# Fitting a nanobody to a YjbQ family protein

The site on this YjbQ family protein from Clostridiaceae poses a mixed chemical problem. Charged and polar loops lie beside a strand bearing aromatic residues and a helix with aliphatic ones. A binder has to cover nonpolar surface while compensating the polar groups that it takes away from water.

Target sequence: MKVFKKQIPVKTKNRQQFYEITDEVRKAAEESGIKEGILTVFSPHTTAGLCINENADKDVLTDLIYGLDKAFPDDAKFKHMEGNSHAHLKSINLGSSLSLIVSDGIIEMGIWQGIFFCEFDGPRDRTVKVHIMGE

Starting nanobody (VHH): QVQLQESGGGSVQAGGSLRLSCVASGSSISDYAMDWYRQAPGKQRELVAGISTDGRTTYGDFVKGRFTISRDNAKNTVYLQMDSLKPEDTAVYYCAADPLVSRGLGPDYWGHGTQVTVSS

Backbone model:
């Protein structure tokens, strides 16, 4: 059983922004030398999230940012002093981790899929953690 | 797709000022974080200033206080006001745009660059 760990620093620029990290995660899998296993992507942040979604048409994710704002708008009734409860709600809904299959040294992904780090309360210095376990 | 064209570069004496402009076409910059980068010969390209979609600014440590980034979304233009210029500021300056969905960790779109030369 091998264990491989890597951190990917992400300096976010906008209040809300999706960053494709597919290549960074693939590179971590390649560096690990693990042929068969499970890869976890983890966001240790309460105002950011992770998702797998379409990476071919940027309008898909632009529409998702718009849709998330409609579903989880900022609200004057929120009591959190930082005023970013919309970002916490979005974070809860996207989740903080992804589980991916490593087979034959490659991350299994559909041709339309990309891995995205989703900022909801930037700009910030963020970290994404990759942890791979297998043979 | 956004296309970026810088202007306003040129030669200036140390202590002088220049204002760079970056005009965008093809898309509105209102949906982009906009940056200025610079690259001197033999050096790595480095961030000079950035401005988010909602107007929050960041500056490289070495230029903070002397330069000011701003945006005018109605004119689809980003500016870099450079004051108290030093010979060390001599470089090609690039405008860059980063959409709300980035294909990586750096800016997706780049201008052609404009030369700034500061003589002693």

Residues are numbered sequentially along each chain, without an antibody numbering scheme. All structures and binding outcomes here are computed, and none has been tested by experiment.

At the start, the binder's third binding loop, CDR3, lies along the target strand, where its Leu100 and Ser102 pair with the backbone around target Phe18. Binder Asp35 and Asp98 form salt bridges with target Lys13. Each variant mutates the parent, meaning the best binder so far, and is compared with it. Mutations carry forward only when the variant ranks better.

## Variant 1

What happens when Ser52Leu in CDR2 is combined with Asp98Phe and Asp108Gln in CDR3?

The variant is predicted to bind worse and has no reliable pose. In the parent, Ser52 grazes target Lys13 and Asn14, and Asp108 makes no lasting contact. Phenylalanine cannot reproduce Asp98's salt bridge to target Lys13 or its hydrogen bond to Gln17, a plausible cause, though not an isolated one.

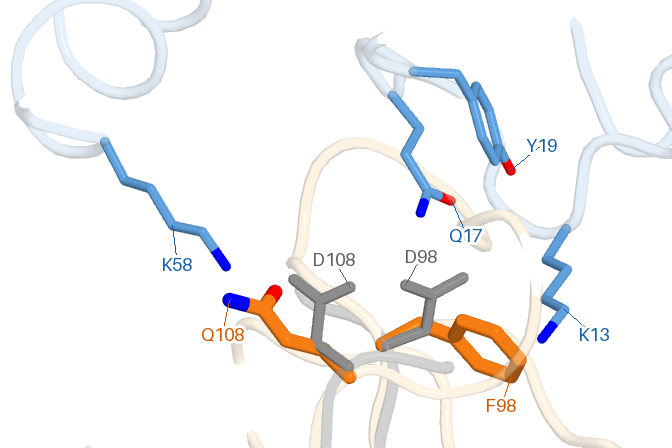
Asp98Phe and Asp108Gln overlaid on the parent's pose near target Lys13, Gln17, Tyr19 and Lys58, with old side chains gray, new ones orange and target residues blue. Dashes in these pictures mark polar contacts in a single prediction; a bond that most other predictions lack is treated as absent in the text.

## Variant 2

How does Gly104Arg in CDR3 fare?

It ranks worse. The glycine lightly touches target Tyr19 and Glu20, whereas the variant cannot be placed with confidence. Arginine might seem a partner for that glutamate, but the loop may need glycine's small size or flexibility.

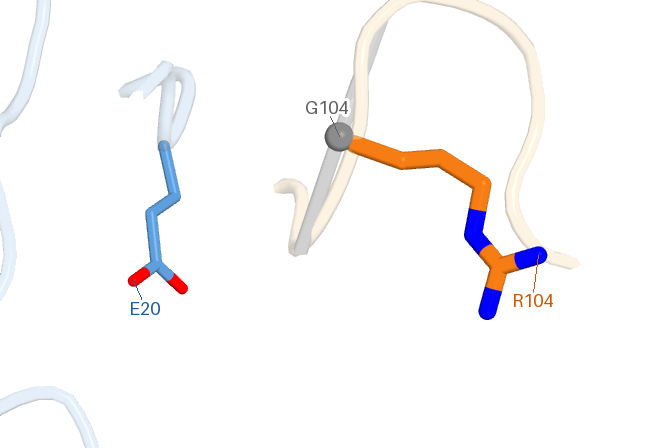
Gly104Arg beside target Glu20.

## Variant 3

What does Asp35Tyr in CDR1 do?

The modelled interaction gets weaker. Tyrosine removes the charge that pairs with target Lys13 and adds a bulky ring. Either change could explain why no dependable pose emerges.

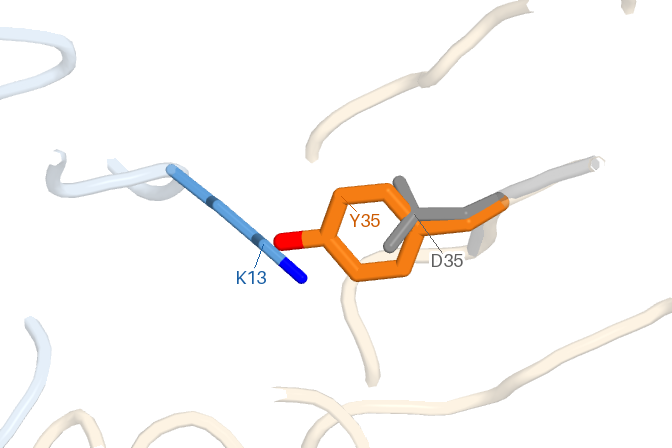
Asp35Tyr overlaid on the parent's pose near target Lys13.

## Variant 4

How do Ser30Trp and Asp31Asn in CDR1 perform with Asp98Glu in CDR3?

The ranking is about the same, so the parent stays. Binder positions 30 and 31 make no steady contact before or after. Glu98 preserves the packing and salt bridge with target Lys13 and the hydrogen bond to Gln17, while binder Ala33 stops resting against that lysine.

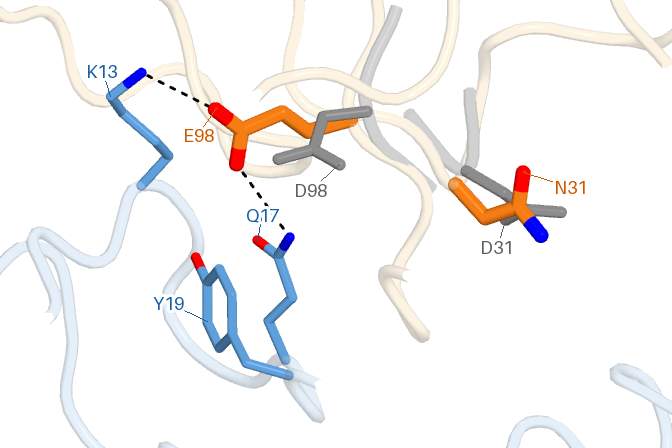
Asp98Glu and Asp31Asn with target Lys13, Gln17 and Tyr19.

## Variant 5

What follows from Thr53Ser in CDR2 plus Arg103Met in CDR3?

The pair is predicted to improve binding, and both mutations are kept. Arg103 holds a positive charge near target Lys58, whereas neutral Met103 packs against that lysine, Glu20 and Asn55. Ser53 retains a backbone hydrogen bond to target Asn14 and adds side-chain bonding.

Binder Asp31 also gains a backbone hydrogen bond to target Asn14, although binder Asp98 and Leu100 give up some contacts. Relief of repulsion is a likely contributor, but neither mutation is tested alone.

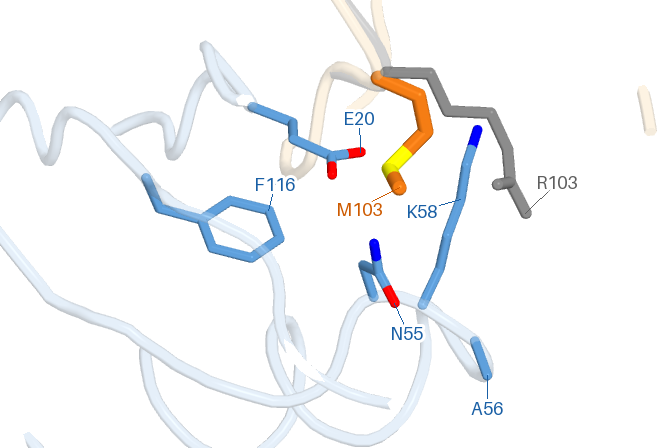
Arg103Met among target Glu20, Asn55, Ala56, Lys58 and Phe116.

## Variant 6

Where do Val101Met and Met103Arg, both in CDR3, leave the design?

It comes out far behind in the prediction, with no trustworthy pose. Val101 packs against target Leu61 in the parent, and a longer side chain may fit poorly there. Arg103 restores the charge that sat near target Lys58, so both mutations could contribute.

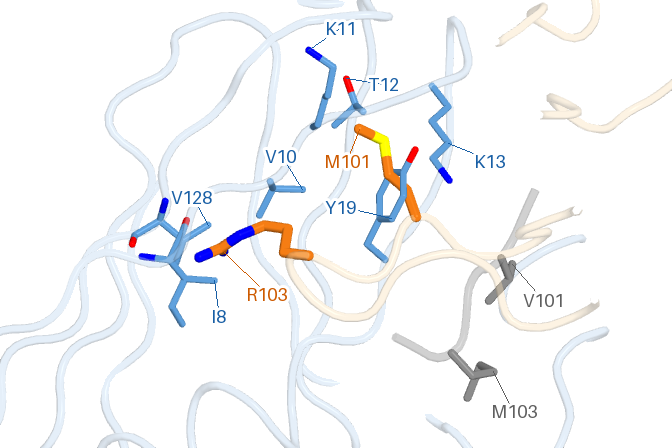
Val101Met and Met103Arg overlaid on the parent's pose, with target residues including Val10, Lys11, Lys13 and Tyr19.

## Variant 7

What is the effect of Ser30Trp, Ile51Val and Asp98Glu, one in each CDR?

This variant ranks better and becomes the parent. Glu98 keeps the salt bridge to target Lys13, adding packing against it and a hydrogen bond to Gln17. Trp30 only brushes target Tyr66, position 51 makes no steady contact, and binder Met103 now reaches target Phe116.

Glutamate's extra reach may recover contacts that aspartate still had when variant 4 was tried, although the accompanying mutations could also matter.

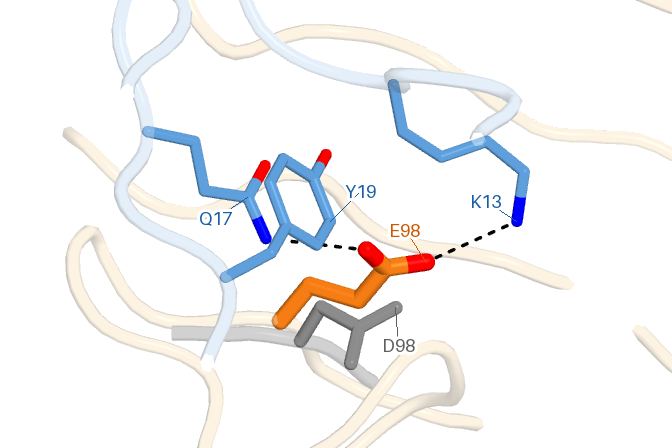
Asp98Glu with target Lys13, Gln17 and Tyr19.

## Variant 8

How does the design respond to Tyr32Arg, Ser53Asp and Pro99Ala, spread across the three CDRs?

Predicted binding is far worse, and the pose becomes uncertain. In the parent, Tyr32 skims target Asn14, Ser53 hydrogen-bonds to it, and Pro99's backbone bonds to target Gln17. New charges near the target loop or a looser CDR3 could be responsible.

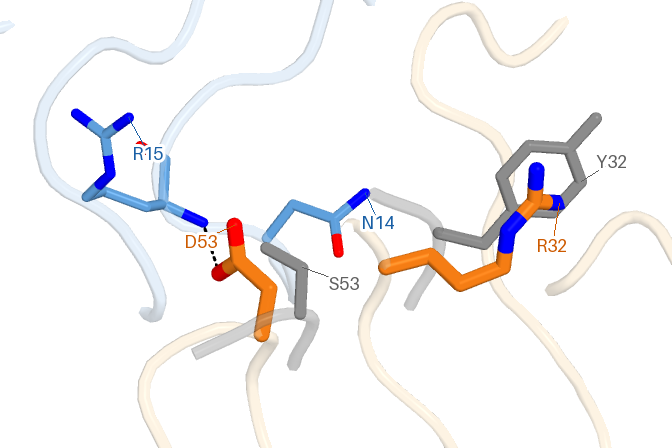
Ser53Asp and Tyr32Arg near target Asn14 and Arg15.

## Variant 9

What comes of Asp31Glu in CDR1 with Leu100Ala and Tyr109Trp in CDR3?

Together they are predicted to impair binding. Backbone bonds to target Asn14 and Phe18 survive, but target Tyr66 loses both Asp31's hydrogen bond and Leu100's packing. Trp109 also lacks Tyr109's faint contact with target Lys58. The lost side-chain contacts probably matter, though their shares are unknown.

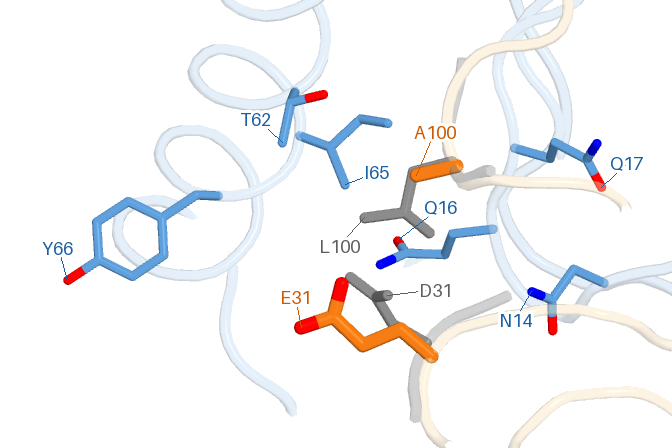
Leu100Ala and Asp31Glu with target residues including Asn14, Ile65 and Tyr66.

## Variant 10

How does Ala33Asp in CDR1 compare with the parent?

It ranks far worse and yields no reliable pose. Ala33 nestles against target Lys13 and Asn14. Despite the nearby lysine, a carboxylate may be too large or too costly to bury here, especially with binder Glu98 already pairing with that charge.

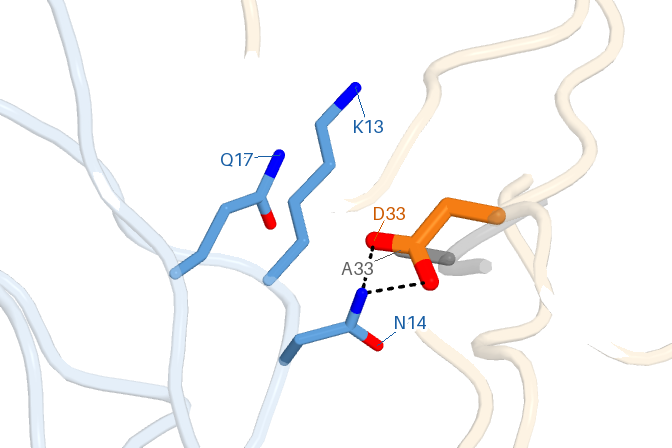
Ala33Asp beside target Lys13, Asn14 and Gln17.

## Variant 11

What does Ser102Ala in CDR3 change?

The modelled interaction weakens. Alanine keeps the backbone pairing with target Phe18 and Glu20 and the packing on Tyr19, but loses the hydrogen bond to Gln17. Elsewhere, binder Glu98 gains a bond to target Tyr19, while contacts with target Tyr66 and Phe116 disappear. Alanine seems to offer too little in exchange for the hydroxyl.

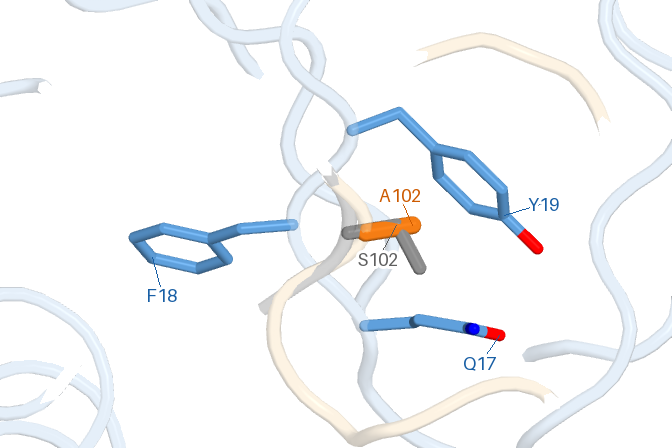
Ser102Ala against target Gln17, Phe18 and Tyr19.

## Variant 12

Where does Gly106Thr in CDR3 rank?

It comes out ahead in the prediction and is carried forward. Neither residue contacts the target steadily, so direct contacts do not explain the gain. Binder Leu105 newly packs against target Ile21, which hints at an effect on loop shape.

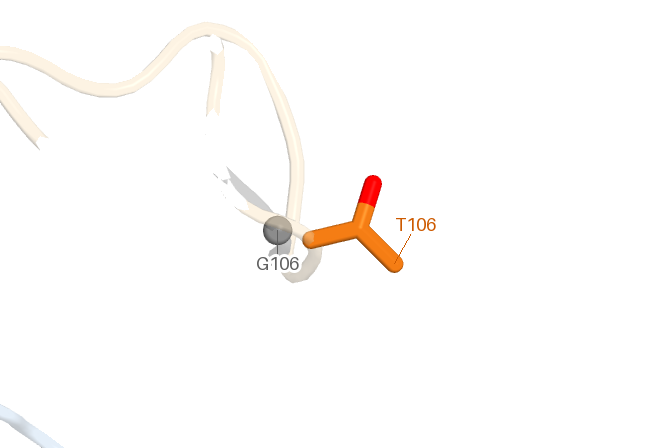
Gly106Thr, with no target residue close enough to draw.

## Variant 13

What happens when Val51Ile and Ser53Thr in CDR2 and Glu98Asp in CDR3 restore the starting residues?

The variant is predicted to bind far worse. Yet positions 53 and 98 keep their contacts, and position 51 loses only a glancing touch on target Lys13. Elsewhere, binder Asp31 and Ala33 lose contacts with target Asn14 as Leu100 gains one, and binder Tyr37 loses its hydrogen bond to target Lys13. The binder may sit differently, but these changes hardly explain so large a drop.

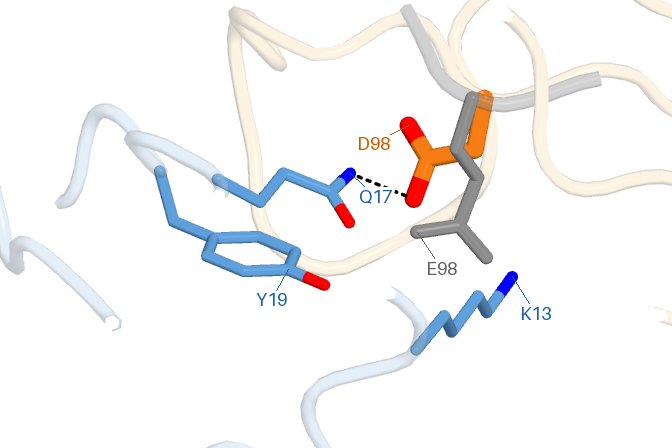
Glu98Asp with target Lys13, Gln17 and Tyr19.

## Variant 14

What does Asp31Asn in CDR1 do by itself?

Predicted binding is essentially unchanged, and the parent stays. Both residues bond to target Asn14 through their backbone, which presumably makes the side chain's charge unimportant in this pose.

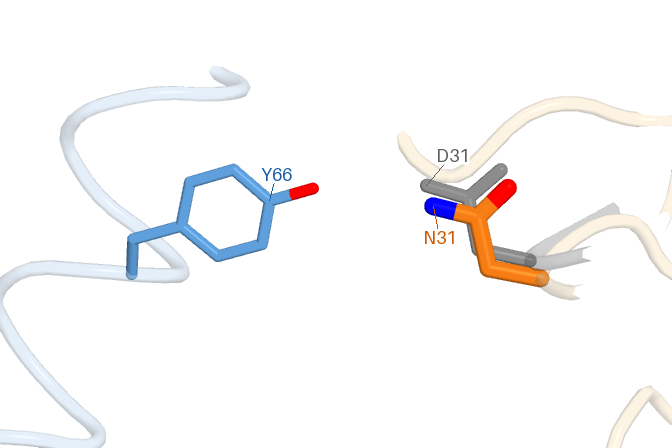
Asp31Asn near target Tyr66.

## Variant 15

How does Asp31Asn fare alongside Val51Ile in CDR2 and Ser102Ile in CDR3?

The modelled interaction gets stronger, and all three mutations are kept. Ile102 preserves the backbone pairing and the contact with target Tyr19, and packs against Gln17 in place of serine's hydrogen bond. Unlike alanine, it may therefore compensate for the missing hydroxyl.

The pose also shifts. Asn31 now pairs with the backbone of target Arg15 and both bonds to and packs against Gln16, while binder Trp30 engages that arginine too. Position 51 no longer grazes target Lys13, and binder Tyr37 and Leu47 lose contacts. Since Asp31Asn alone was neutral, the gain appears to require at least one of its companions.

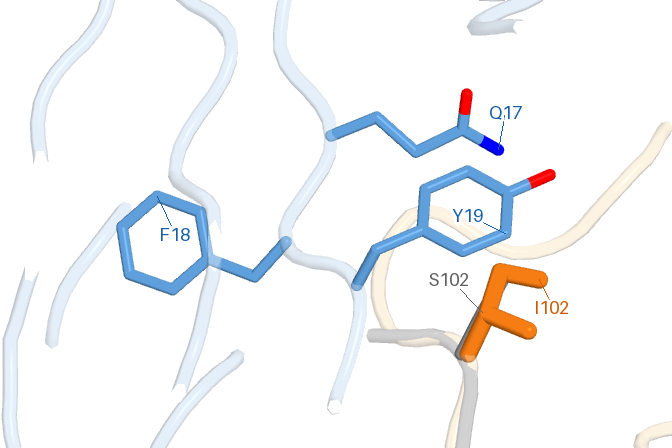
Ser102Ile against target Gln17, Phe18 and Tyr19.

## Variant 16

What results from Pro99Gly with Met103Tyr in CDR3?

The design ranks far worse and cannot be docked confidently. In the parent, Pro99's backbone bonds to target Asn14 and Gln17, and Met103 lies against target Asn55, Ala56, Lys58 and Phe116. Glycine may loosen the loop, and a rigid ring may not fit where methionine does.

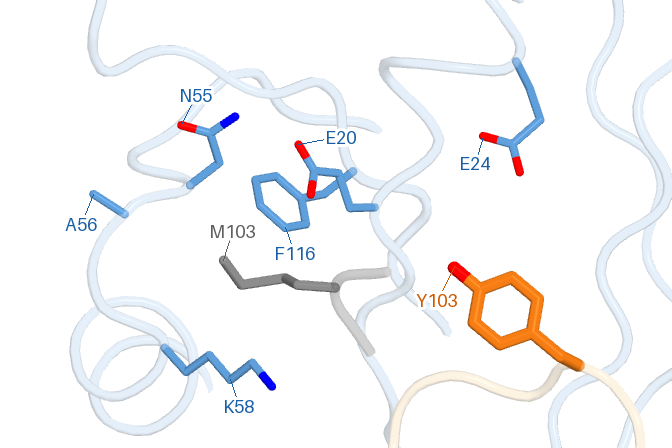
Met103Tyr overlaid on the parent's pose, with target residues including Asn55, Ala56, Lys58 and Phe116.

## Variant 17

What is the effect of Glu98Asp alone in CDR3?

It is predicted to impair binding severely, leaving no dependable pose. Glu98 packs against target Lys13, hydrogen-bonds to Gln17 and Tyr19, and bonds through its backbone to Asn14. Aspartate has the same charge but is one methylene shorter, so reach appears critical in this parent, even though earlier designs accommodated aspartate.

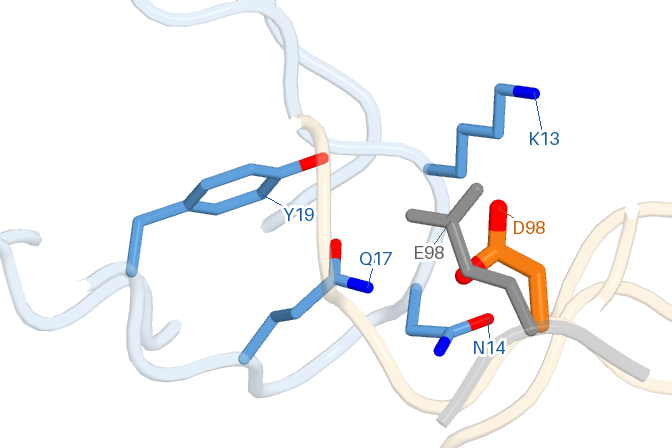
Glu98Asp overlaid on the parent's pose near target Lys13, Asn14, Gln17 and Tyr19.

## Variant 18

How does Met103Glu in CDR3 perform?

It falls far behind in the prediction, with no convincing pose. Glutamate could in principle pair with target Lys58, but methionine also packs against target Asn55, Ala56 and Phe116. Burying a charge there probably costs more than a salt bridge would return.

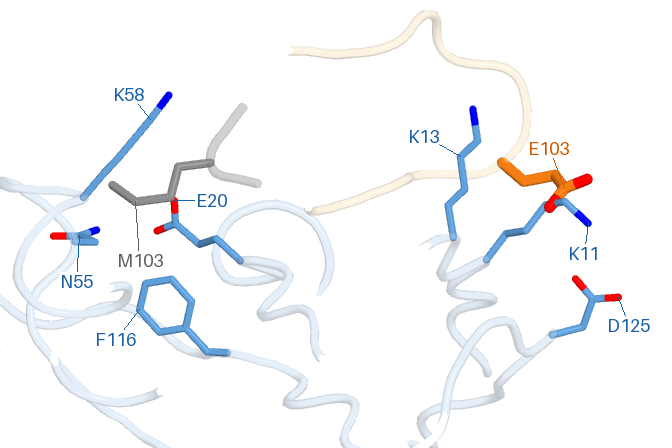
Met103Glu overlaid on the parent's pose, with target residues including Glu20, Asn55, Lys58 and Phe116.

## What this target wants from a binder

The best design is variant 15, which ranks far better than the start and has a confidently predicted interface. It carries Ser30Trp, Asp31Asn, Thr53Ser, Asp98Glu, Ser102Ile, Arg103Met and Gly106Thr.

Final sequence: QVQLQESGGGSVQAGGSLRLSCVASGSSIWNYAMDWYRQAPGKQRELVAGISSDGRTTYGDFVKGRFTISRDNAKNTVYLQMDSLKPEDTAVYYCAAEPLVIMGLTPDYWGHGTQVTVSS

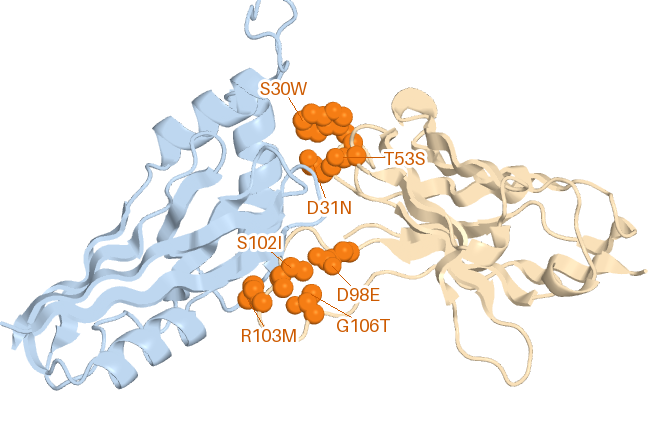
The final complex, with the target pale blue, the binder pale orange and side chains that differ from the start as orange spheres.

The predictions favor a CDR3 whose backbone, at positions 100 and 102, pairs with target Phe18 and Glu20. Around that pairing, single mutations most clearly support glutamate at 98, long enough to reach target Gln17 and Tyr19, and flexible, uncharged methionine at 103. Binder Leu100 and Val101 supply aliphatic packing against the target helix, while position 102 does best with a side chain that engages target Gln17. Threonine is favored over glycine at 106, and in the final pose it hydrogen-bonds to target Lys58.

Binder Trp30, Asn31, Ala33 and Ser53 hold the target loop from Lys13 to Gln16, largely through backbone hydrogen bonds and packing.

The predictions disfavor acids at binder positions 33 and 103, arginine at 104, tyrosine at 35, alanine at 102 and shortening Glu98. Replacing Pro99, trimming Leu100, lengthening Val101 or putting arginine or tyrosine at 103 also looks unfavorable, though only combined mutations support this. A nearby opposite charge on the target is not, by itself, a good reason to add a charged side chain.